# Fitting a nanobody to an archaeal HNH endonuclease

The site on this archaeal HNH endonuclease is crowded with lysines and arginines, with a few aromatic rings and aspartates among them. A binder has to accommodate flexible positive charges, which water already solvates well, while finding something nonpolar to hold. Every structure and binding effect described here was computed, and none was measured.

Target sequence: MSISLKQLEKAIKKSYCRESCHYKFLWDDKSLPDSAGHCRVVSLIVNDYFGGDILYSNVKGNPKWDHYWNRLDNGKEVDFTMDQFPKNVKFVKFKIISRKDVLSSKRTQKGYRILKKRLFKIL

Starting nanobody: QVQLQESGGGLVQAGGSLRLSCAASGSDVSKNDVTWYRQAPGKQREWVATMVNGKVLGYASSVEGRFTLSRDNAKNTVYLQMNSLKPEDTAVYYCNLDVDGEEYWGQGTQVTVSS

Predicted structure:
């Protein structure tokens, strides 16, 4: 199945739910976009369709606020969940992280299965 | 079997204080996510405060500076200290425990703040 980055982003935005969110309270905070709490599972899905690297960092000054996004083989960075952060956010130096490490937690595994299932129904 | 029991609600005058308790059995509060929510009549459930793995992660802006999360691991209990209470804080307060993505809820405890 061939899908563009724009098509994938639109389908992902329609697929978010409370159960796919990493921390449920982020979903329940009405001041945050639906993408909040989804960066891990979105990075896995982008990697499913386009390959490349998964990148990992955390917010400078708030080390418990992790961020995951993608870098494709052509060097293009893809970040569909960046809107969860303030415009002036800064991150520490990123690392490349494996799919196995992203999927090491049961919470991430569950959110990934849920978002993939919902995405499949839309695509 | 995971069970949660809230307690400590009641009637209090504006400016007063209450301490809510959420006692858990069947899972450790120190290793999971504990969240307080509240719901006033006719309104949607509102996030209040969250503790993740025994550390406070945040408070809703409406309660920050007035409410404080704490825990007692020996009692497997999380507390919500509510100071400077306002009539707007009137609601049923619910404790939520999230264990690896599975949520458990208490029955709730009523807090009523009179003007």
């Amino acid at each position: 199945m061939s899908i563009s980055l724009k098509q994938l982003e639109k389908a992902i935005k329609k697929s978010y739910c409370r159960e796919s969110c990493h921390y449920k309270f982020l979903w329940d905070d009405k001041s945050l976009p639906d993408s909040a709490g989804h960066c891990r599972v979105v990075s896995l899905i982008v990697n499913d369709y386009f390959g490349g690297d998964i990148l990992y960092s955390n917010v400078k000054g708030n080390p418990k606020w992790d961020h995951y996004w993608n870098r494709l083989d052509n060097g293009k960075e893809v970040d569909f969940t960046m809107d969860q952060f303030p415009k002036n956010v800064k991150f520490v130096k990123f690392k490349i992280i494996s799919r196995k490490d992203v999927l090491s937690s049961k919470r991430t595994q569950k959110g990934y299965r849920i978002l993939k299932k919902r995405l499949f129904k839309i695509l | 079997q995971v069970q949660l029991q809230e307690s400590g609600g009641g009637l209090v005058q504006a400016g007063g204080s209450l301490r809510l308790s959420c006692a858990a059995s069947g899972s450790d509060v120190s290793k999971n996510d504990v969240t307080w929510y509240r719901q006033a009549p006719g309104k949607q459930r509102e996030w209040v405060a969250t503790m993740v793995n025994g550390k406070v992660l945040g408070y809703a802006s409406s309660v920050e500076g007035r409410f404080t999360l704490s825990r007692d691991n020996a009692k497997n209990t999380v507390y919500l200290q509510m100071n400077s209470l306002k009539p707007e804080d009137t609601a049923v307060y619910y404790c939520n425990l999230d264990v690896d993505g599975e949520e458990y809820w208490g029955q709730g405890t009523q807090v009523t703040v009179s003007s």

Numbering runs sequentially along each chain, without an antibody scheme. Residues belong to the nanobody unless labelled as the target's. Each design was compared with the reference, meaning the best so far, which began as the starting nanobody.

## 1. D98Q

D98 in CDR3 formed salt bridges with target K24 and R107. The swap left predicted binding about the same and was not kept. Glutamine hydrogen-bonded to the backbone of target H22 and K24 and lay against target R107, perhaps offsetting the lost charge pairs.

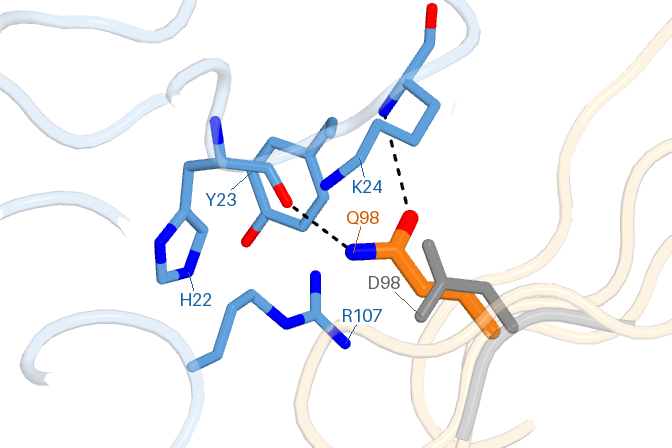
D98Q near target H22, K24 and R107, with the old side chain gray, the new one orange and target residues blue. These views use one predicted model apiece and draw its polar contacts as dashes; only those that persist from model to model count as bonds in the text.

## 2. G101V

G101 in CDR3 made a backbone hydrogen bond to target K110. Valine was predicted to impair binding and was dropped. It kept that bond and touched target R107 and K110, but D98 and E102 lost their respective salt bridges to those residues. D100 gained one with target K106, apparently too little compensation.

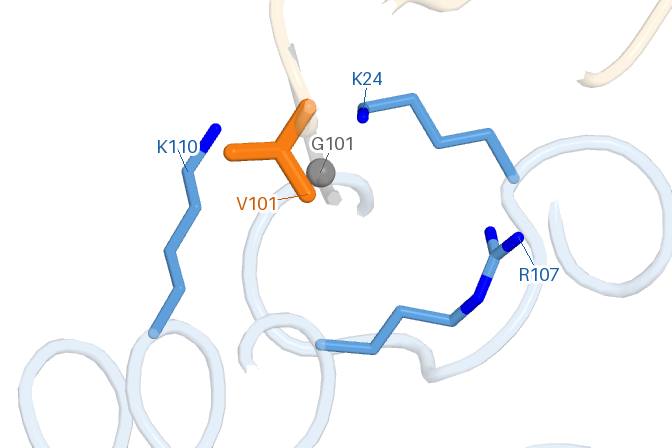
G101V beside target K24, R107 and K110.

## 3. K55E

K55 in CDR2 rested against target K64, placing two positive charges together. Reversing its charge made little difference to predicted binding, so lysine stayed. E55 did form a salt bridge with target K64, but such a pair may barely repay the cost of shedding water.

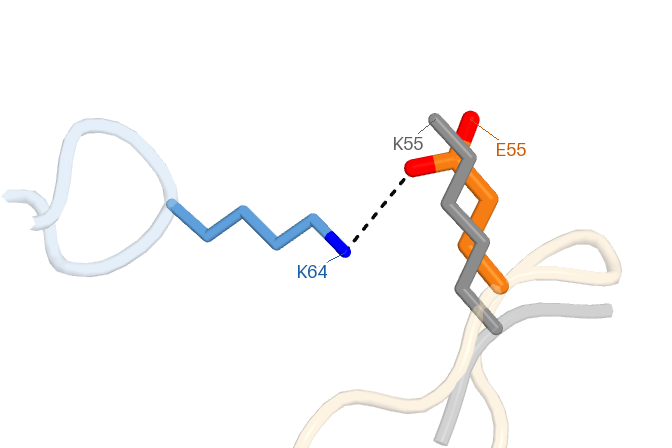
K55E beside target K64.

## 4. D33S+T35R+D98V+D100Y

In CDR1, D33 touched target Y23 and paired with target R107, while T35 grazed target F25. In CDR3, D98 bridged target K24 and R107, and D100 met target K106. The combination was predicted to destabilize the complex severely and was discarded. No reliable pose emerged, though trading away three acids and adding an arginine plausibly suited this positive surface poorly.

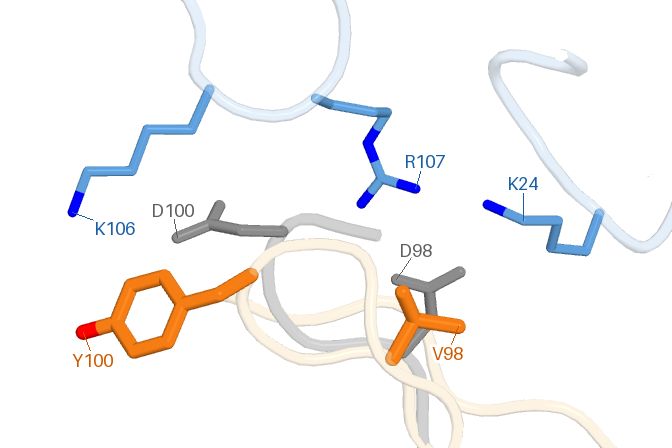
D100Y and D98V laid onto the reference pose, with target K24, K106 and R107.

## 5. T50Y+D98H+G101W+E102W

T50 in CDR2 contacted target F25, D98 paired with target K24 and R107, and G101 and E102 both held target K110. Predicted binding was greatly diminished, and the reference stood. The model could not place this nanobody with confidence, so crowding by four rings and the loss of two acids are only possible explanations.

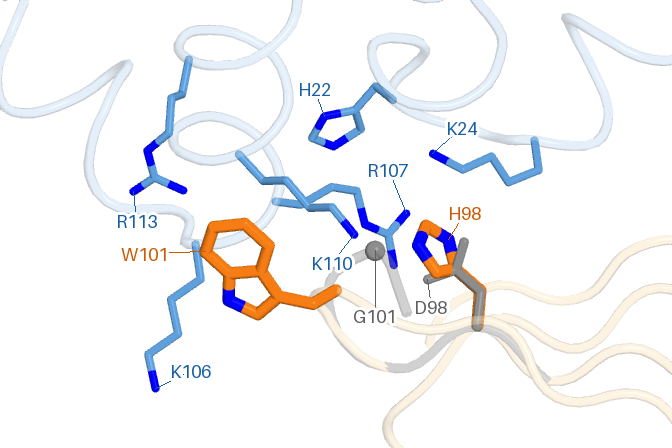
G101W and D98H with target K24, K106, R107 and K110.

## 6. N53L+G58F+D98Q+G101V

N53 and G58 in CDR2 had no persistent target contacts. D98 had its two salt bridges, and G101 its backbone bond to target K110. Together the swaps were predicted to improve binding, making this the new reference.

F58 packed against target F25, K64 and W65, while L53 remained out of contact. Q98 bonded to the backbone of target K24, and V101 touched target K106, R107 and K110. Since D98Q alone had been neutral and G101V unfavorable, the new aromatic packing is a likely contributor, although it was never tested separately.

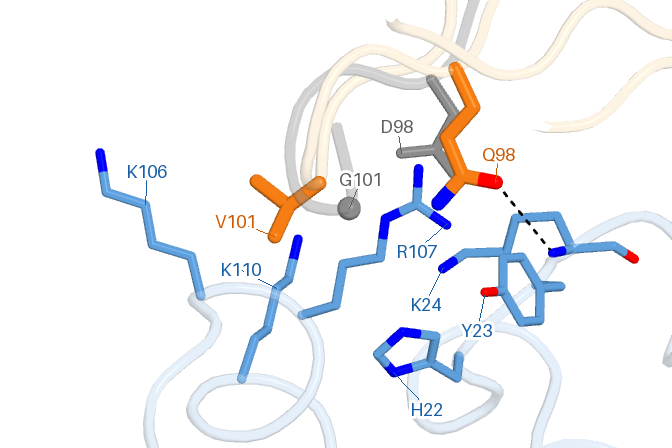
D98Q and G101V near target K24, K106, R107 and K110.

## 7. V52P+D100T+V101Y

V52 in CDR2 lay on target F25. D100 touched target K106 and made a backbone hydrogen bond to target R107, while V101 contacted both and target K110. This design was predicted to impair binding sharply and was set aside. With no dependable pose, backbone strain from proline, lost charge and tyrosine's bulk all remain suspects.

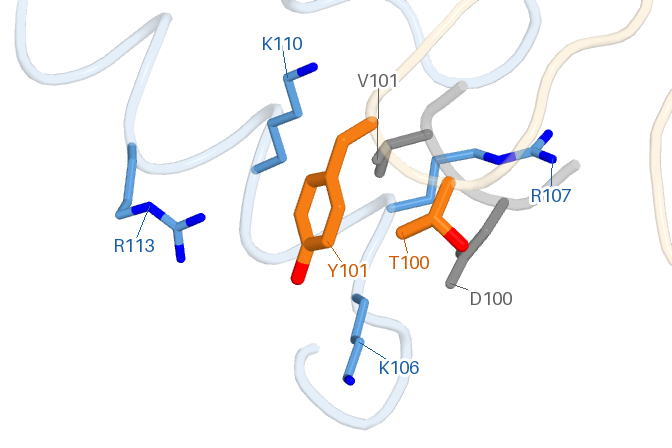
V101Y and D100T with target K106, R107 and K110.

## 8. V56D+F58D+Q98D

V56 in CDR2 touched target K64, F58 sat among target F25, K64 and W65, and Q98 met target K24 and R107. A large destabilization was predicted, so none of the swaps was retained. D98 paired with target K24, but D56 hardly reached target K64 and D58 kept only target F25. Acids were probably poor substitutes for the nonpolar CDR2 packing.

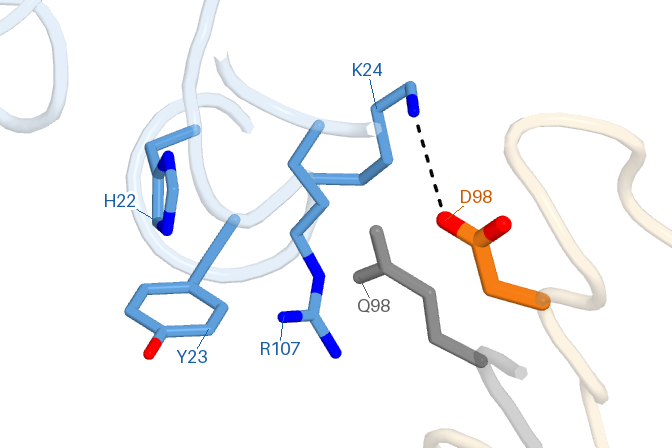
Q98D near target Y23, K24 and R107.

## 9. D100M

D100 touched target K106 and bonded through its backbone to target R107. Methionine was predicted to diminish binding and was not adopted. It preserved the first contact but lost the bond, and packing on target Y23 and F25 loosened elsewhere. Removing a negative charge beside two basic residues may have been costly.

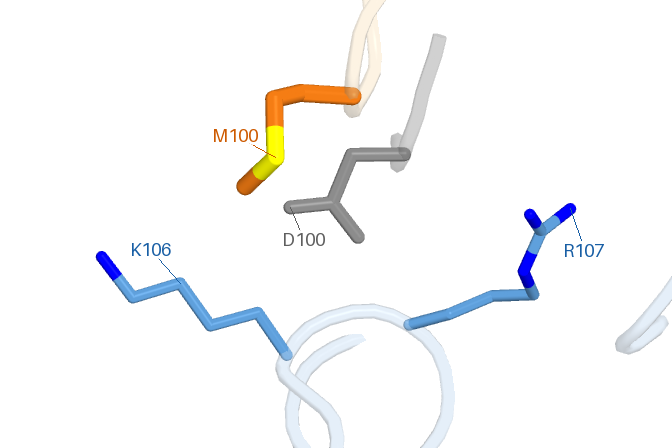
D100M beside target K106 and R107.

## 10. D100R

The same aspartate, next to target K106 and R107, became arginine. This was predicted to destabilize the complex, and D100 stayed. The backbone bond survived, but contact with target K106 disappeared, as did Q98's bond to target K24. Keeping the backbone bond was not enough, which again suggests that charge mattered.

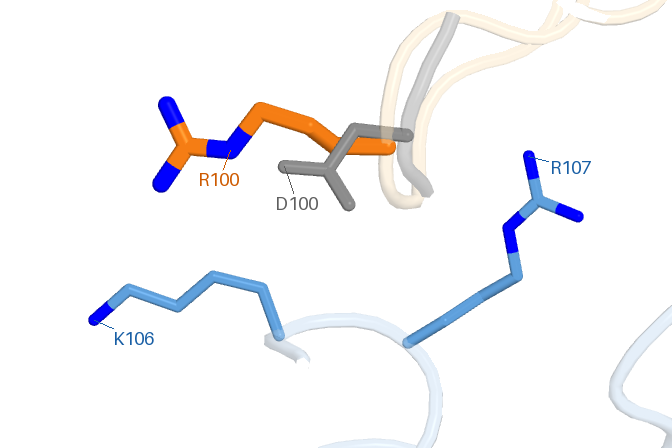
D100R beside target K106 and R107.

## 11. D33S+V56N+V101A

D33 contacted target Y23 and paired with target R107, V56 touched target K64, and V101 spanned target K106, R107 and K110. The trio was predicted to boost binding and became the reference. S33 only brushed its partners, N56 still met target K64, and A101 retained just target K110. Q98 gained a bond to the backbone of target H22. Smaller side chains may have let the loops settle, but no single swap can be credited.

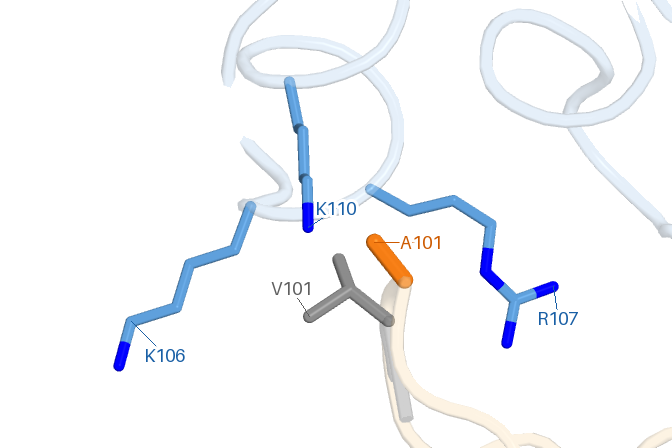
V101A near target K106, R107 and K110.

## 12. K31S+N32E+N56R+Q98E

K31 and N32 in CDR1 had no lasting contacts. N56 touched target K64, and Q98 bonded to the backbone of target H22 and K24. Predicted binding hardly moved, leaving the reference in place. S31 and E32 made no steady contact, R56 bonded to target K64's backbone, and E98 formed salt bridges with target K24 and R107. D100 lost its backbone bond, so gains and losses may have cancelled.

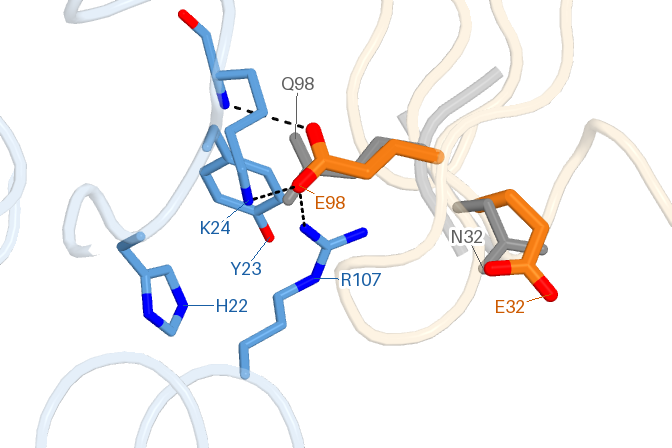
Q98E and N32E, with target H22, K24 and R107.

## 13. K55E

In this reference, K55 had no steady partner. Glutamate was again predicted to leave binding essentially unchanged and was not kept. It only grazed target K64, consistent with a peripheral position.

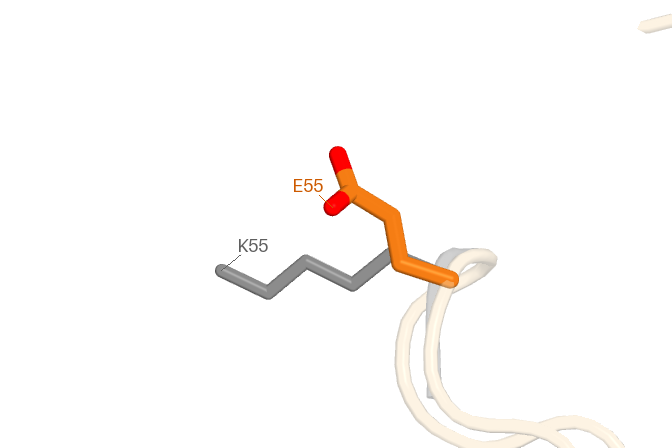
K55E, with no target residue close enough to be drawn.

## 14. D100E

D100 still met target K106 and R107. Lengthening the acid had no clear effect on predicted stability, so aspartate remained. E100 kept both contacts and added hydrogen bonds to those residues' backbones. Set beside methionine and arginine, this suggests that charge counted for more than length.

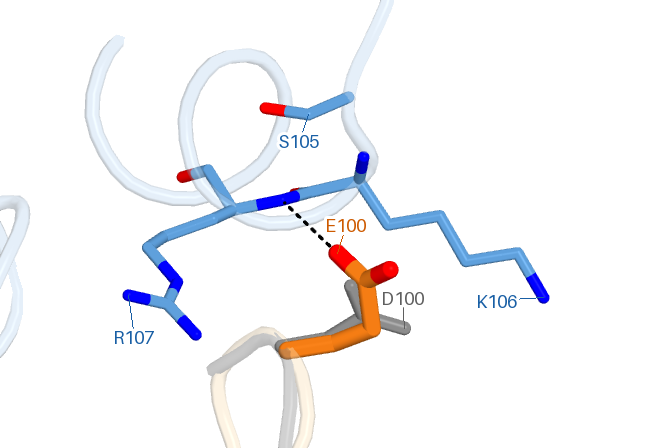
D100E near target S105, K106 and R107.

## 15. S33D+K55E+A101V

S33 skimmed target Y23 and R107, K55 had no regular contact, and A101 touched target K110. The design was predicted to bind about as well as the reference, which stood. D33 regained its salt bridge and V101 reached target K106, but F58 lost target K64 and W65, possibly an even trade.

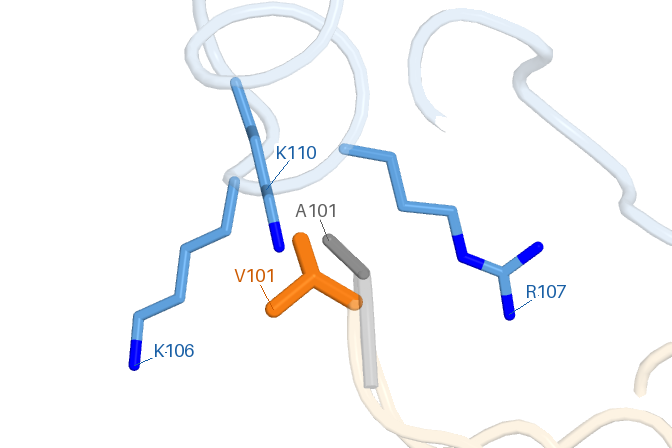
A101V near target K106, R107 and K110.

## 16. S33A+T35S+L57V+Q98M

S33 lightly touched target Y23 and R107, and T35 target F25. L57 in CDR2 made a backbone bond to target K64, and Q98 bonded to target H22 and K24. No real change in binding was predicted, and the swaps were dropped. A33 packed on target Y23, while S35 and V57 preserved the old contacts. M98 lay against target Y23, K24 and R107, perhaps replacing hydrogen bonds with packing.

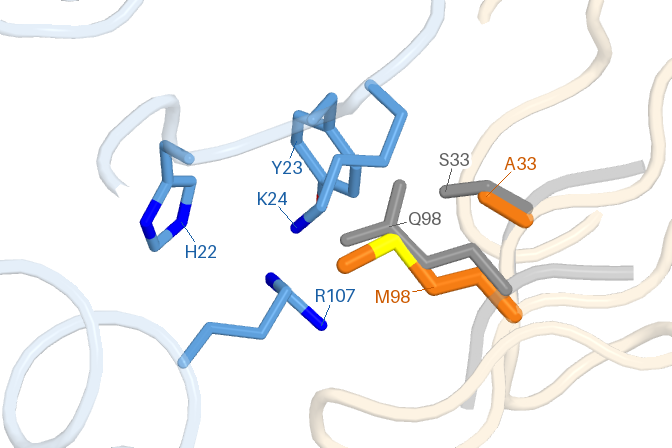
Q98M and S33A near target Y23, K24 and R107.

## 17. S33D+K55E+N56V

S33 was barely in contact with target Y23 and R107, K55 had no partner, and N56 rested on target K64. Predicted stability stayed level, and the reference was retained. D33's salt bridge to target R107 returned, but L57 and F58 both lost target K64, which may have offset it.

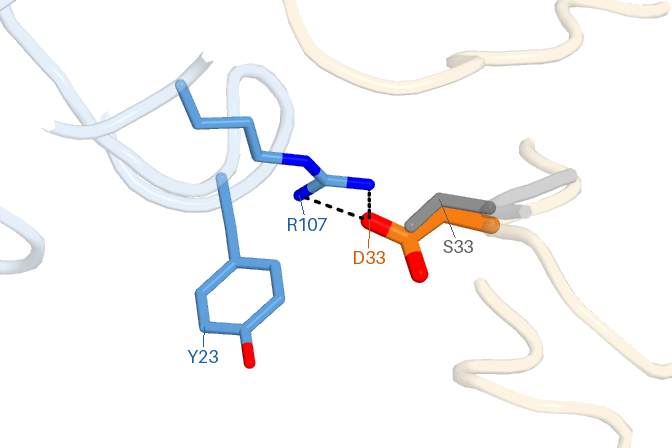
S33D beside target Y23 and R107.

## 18. E103D

E103 in CDR3 paired with target R18 and packed against target K24. Shortening it was predicted to impair binding, so glutamate stayed. D103 kept both interactions, and the contacts do not explain the loss.

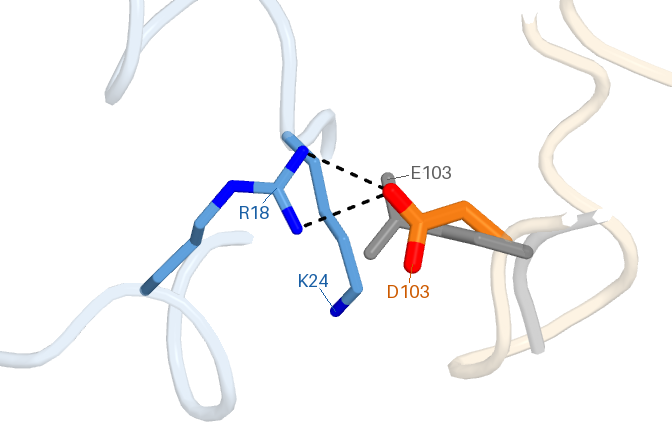
E103D with target R18 and K24.

## 19. Q98D

Q98 bonded to the backbone of target H22 and K24 and lay against target K24 and R107. Aspartate was predicted to stabilize the complex and was carried forward. It exchanged those contacts for a salt bridge with target R107, while S33 settled onto target Y23 and D100 lost its backbone bond. Aspartate and glutamine had tied in the starting nanobody, so the acid may have mattered more once D33 no longer shared that arginine.

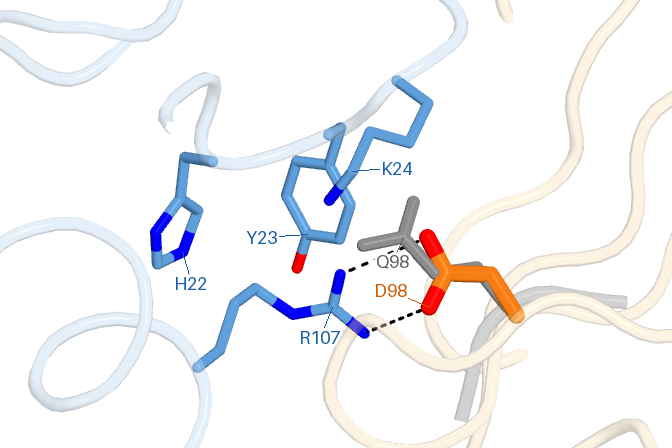
Q98D near target H22, K24 and R107.

## What this target wants

Design 19 was the best overall, carrying D33S+N53L+V56N+G58F+G101A. It was predicted to bind far better than the start, with a confidently modelled interface.

Final nanobody: QVQLQESGGGLVQAGGSLRLSCAASGSDVSKNSVTWYRQAPGKQREWVATMVLGKNLFYASSVEGRFTLSRDNAKNTVYLQMNSLKPEDTAVYYCNLDVDAEEYWGQGTQVTVSS

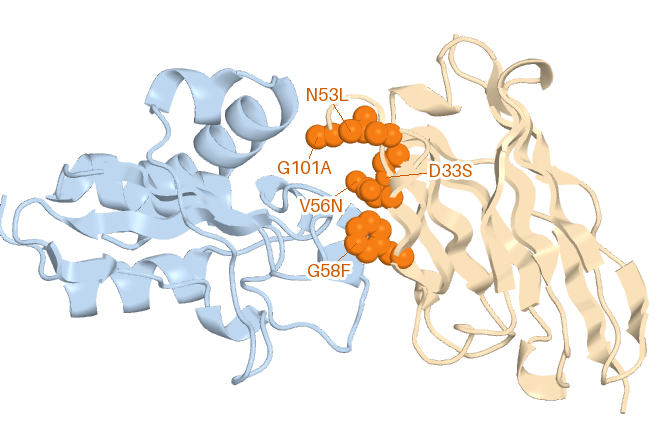
The final complex, with the target pale blue, the nanobody pale orange and side chains that differ from the start as orange spheres.

The predictions favor nonpolar packing around target F25, supplied by W47, T50, V52 and an aromatic F58 that also reaches target K64 and W65. Framework Y37, Q44 and R45 hold target R18, D28 and K30, although they were never varied.

In CDR3, they favor well-placed acids: aspartate at 98 for target R107, aspartate or glutamate at 100 beside target K106, and glutamate at 103 for target R18. Small residues at 33 and 101 suited the best design, though that preference depended on the surrounding swaps.

The modelled results argue against methionine or arginine at 100, shortening E103, putting acids at both 56 and 58, and adding bulky CDR3 rings while removing acids. Extra salt bridges, such as the one from position 55, did not reliably improve predicted binding.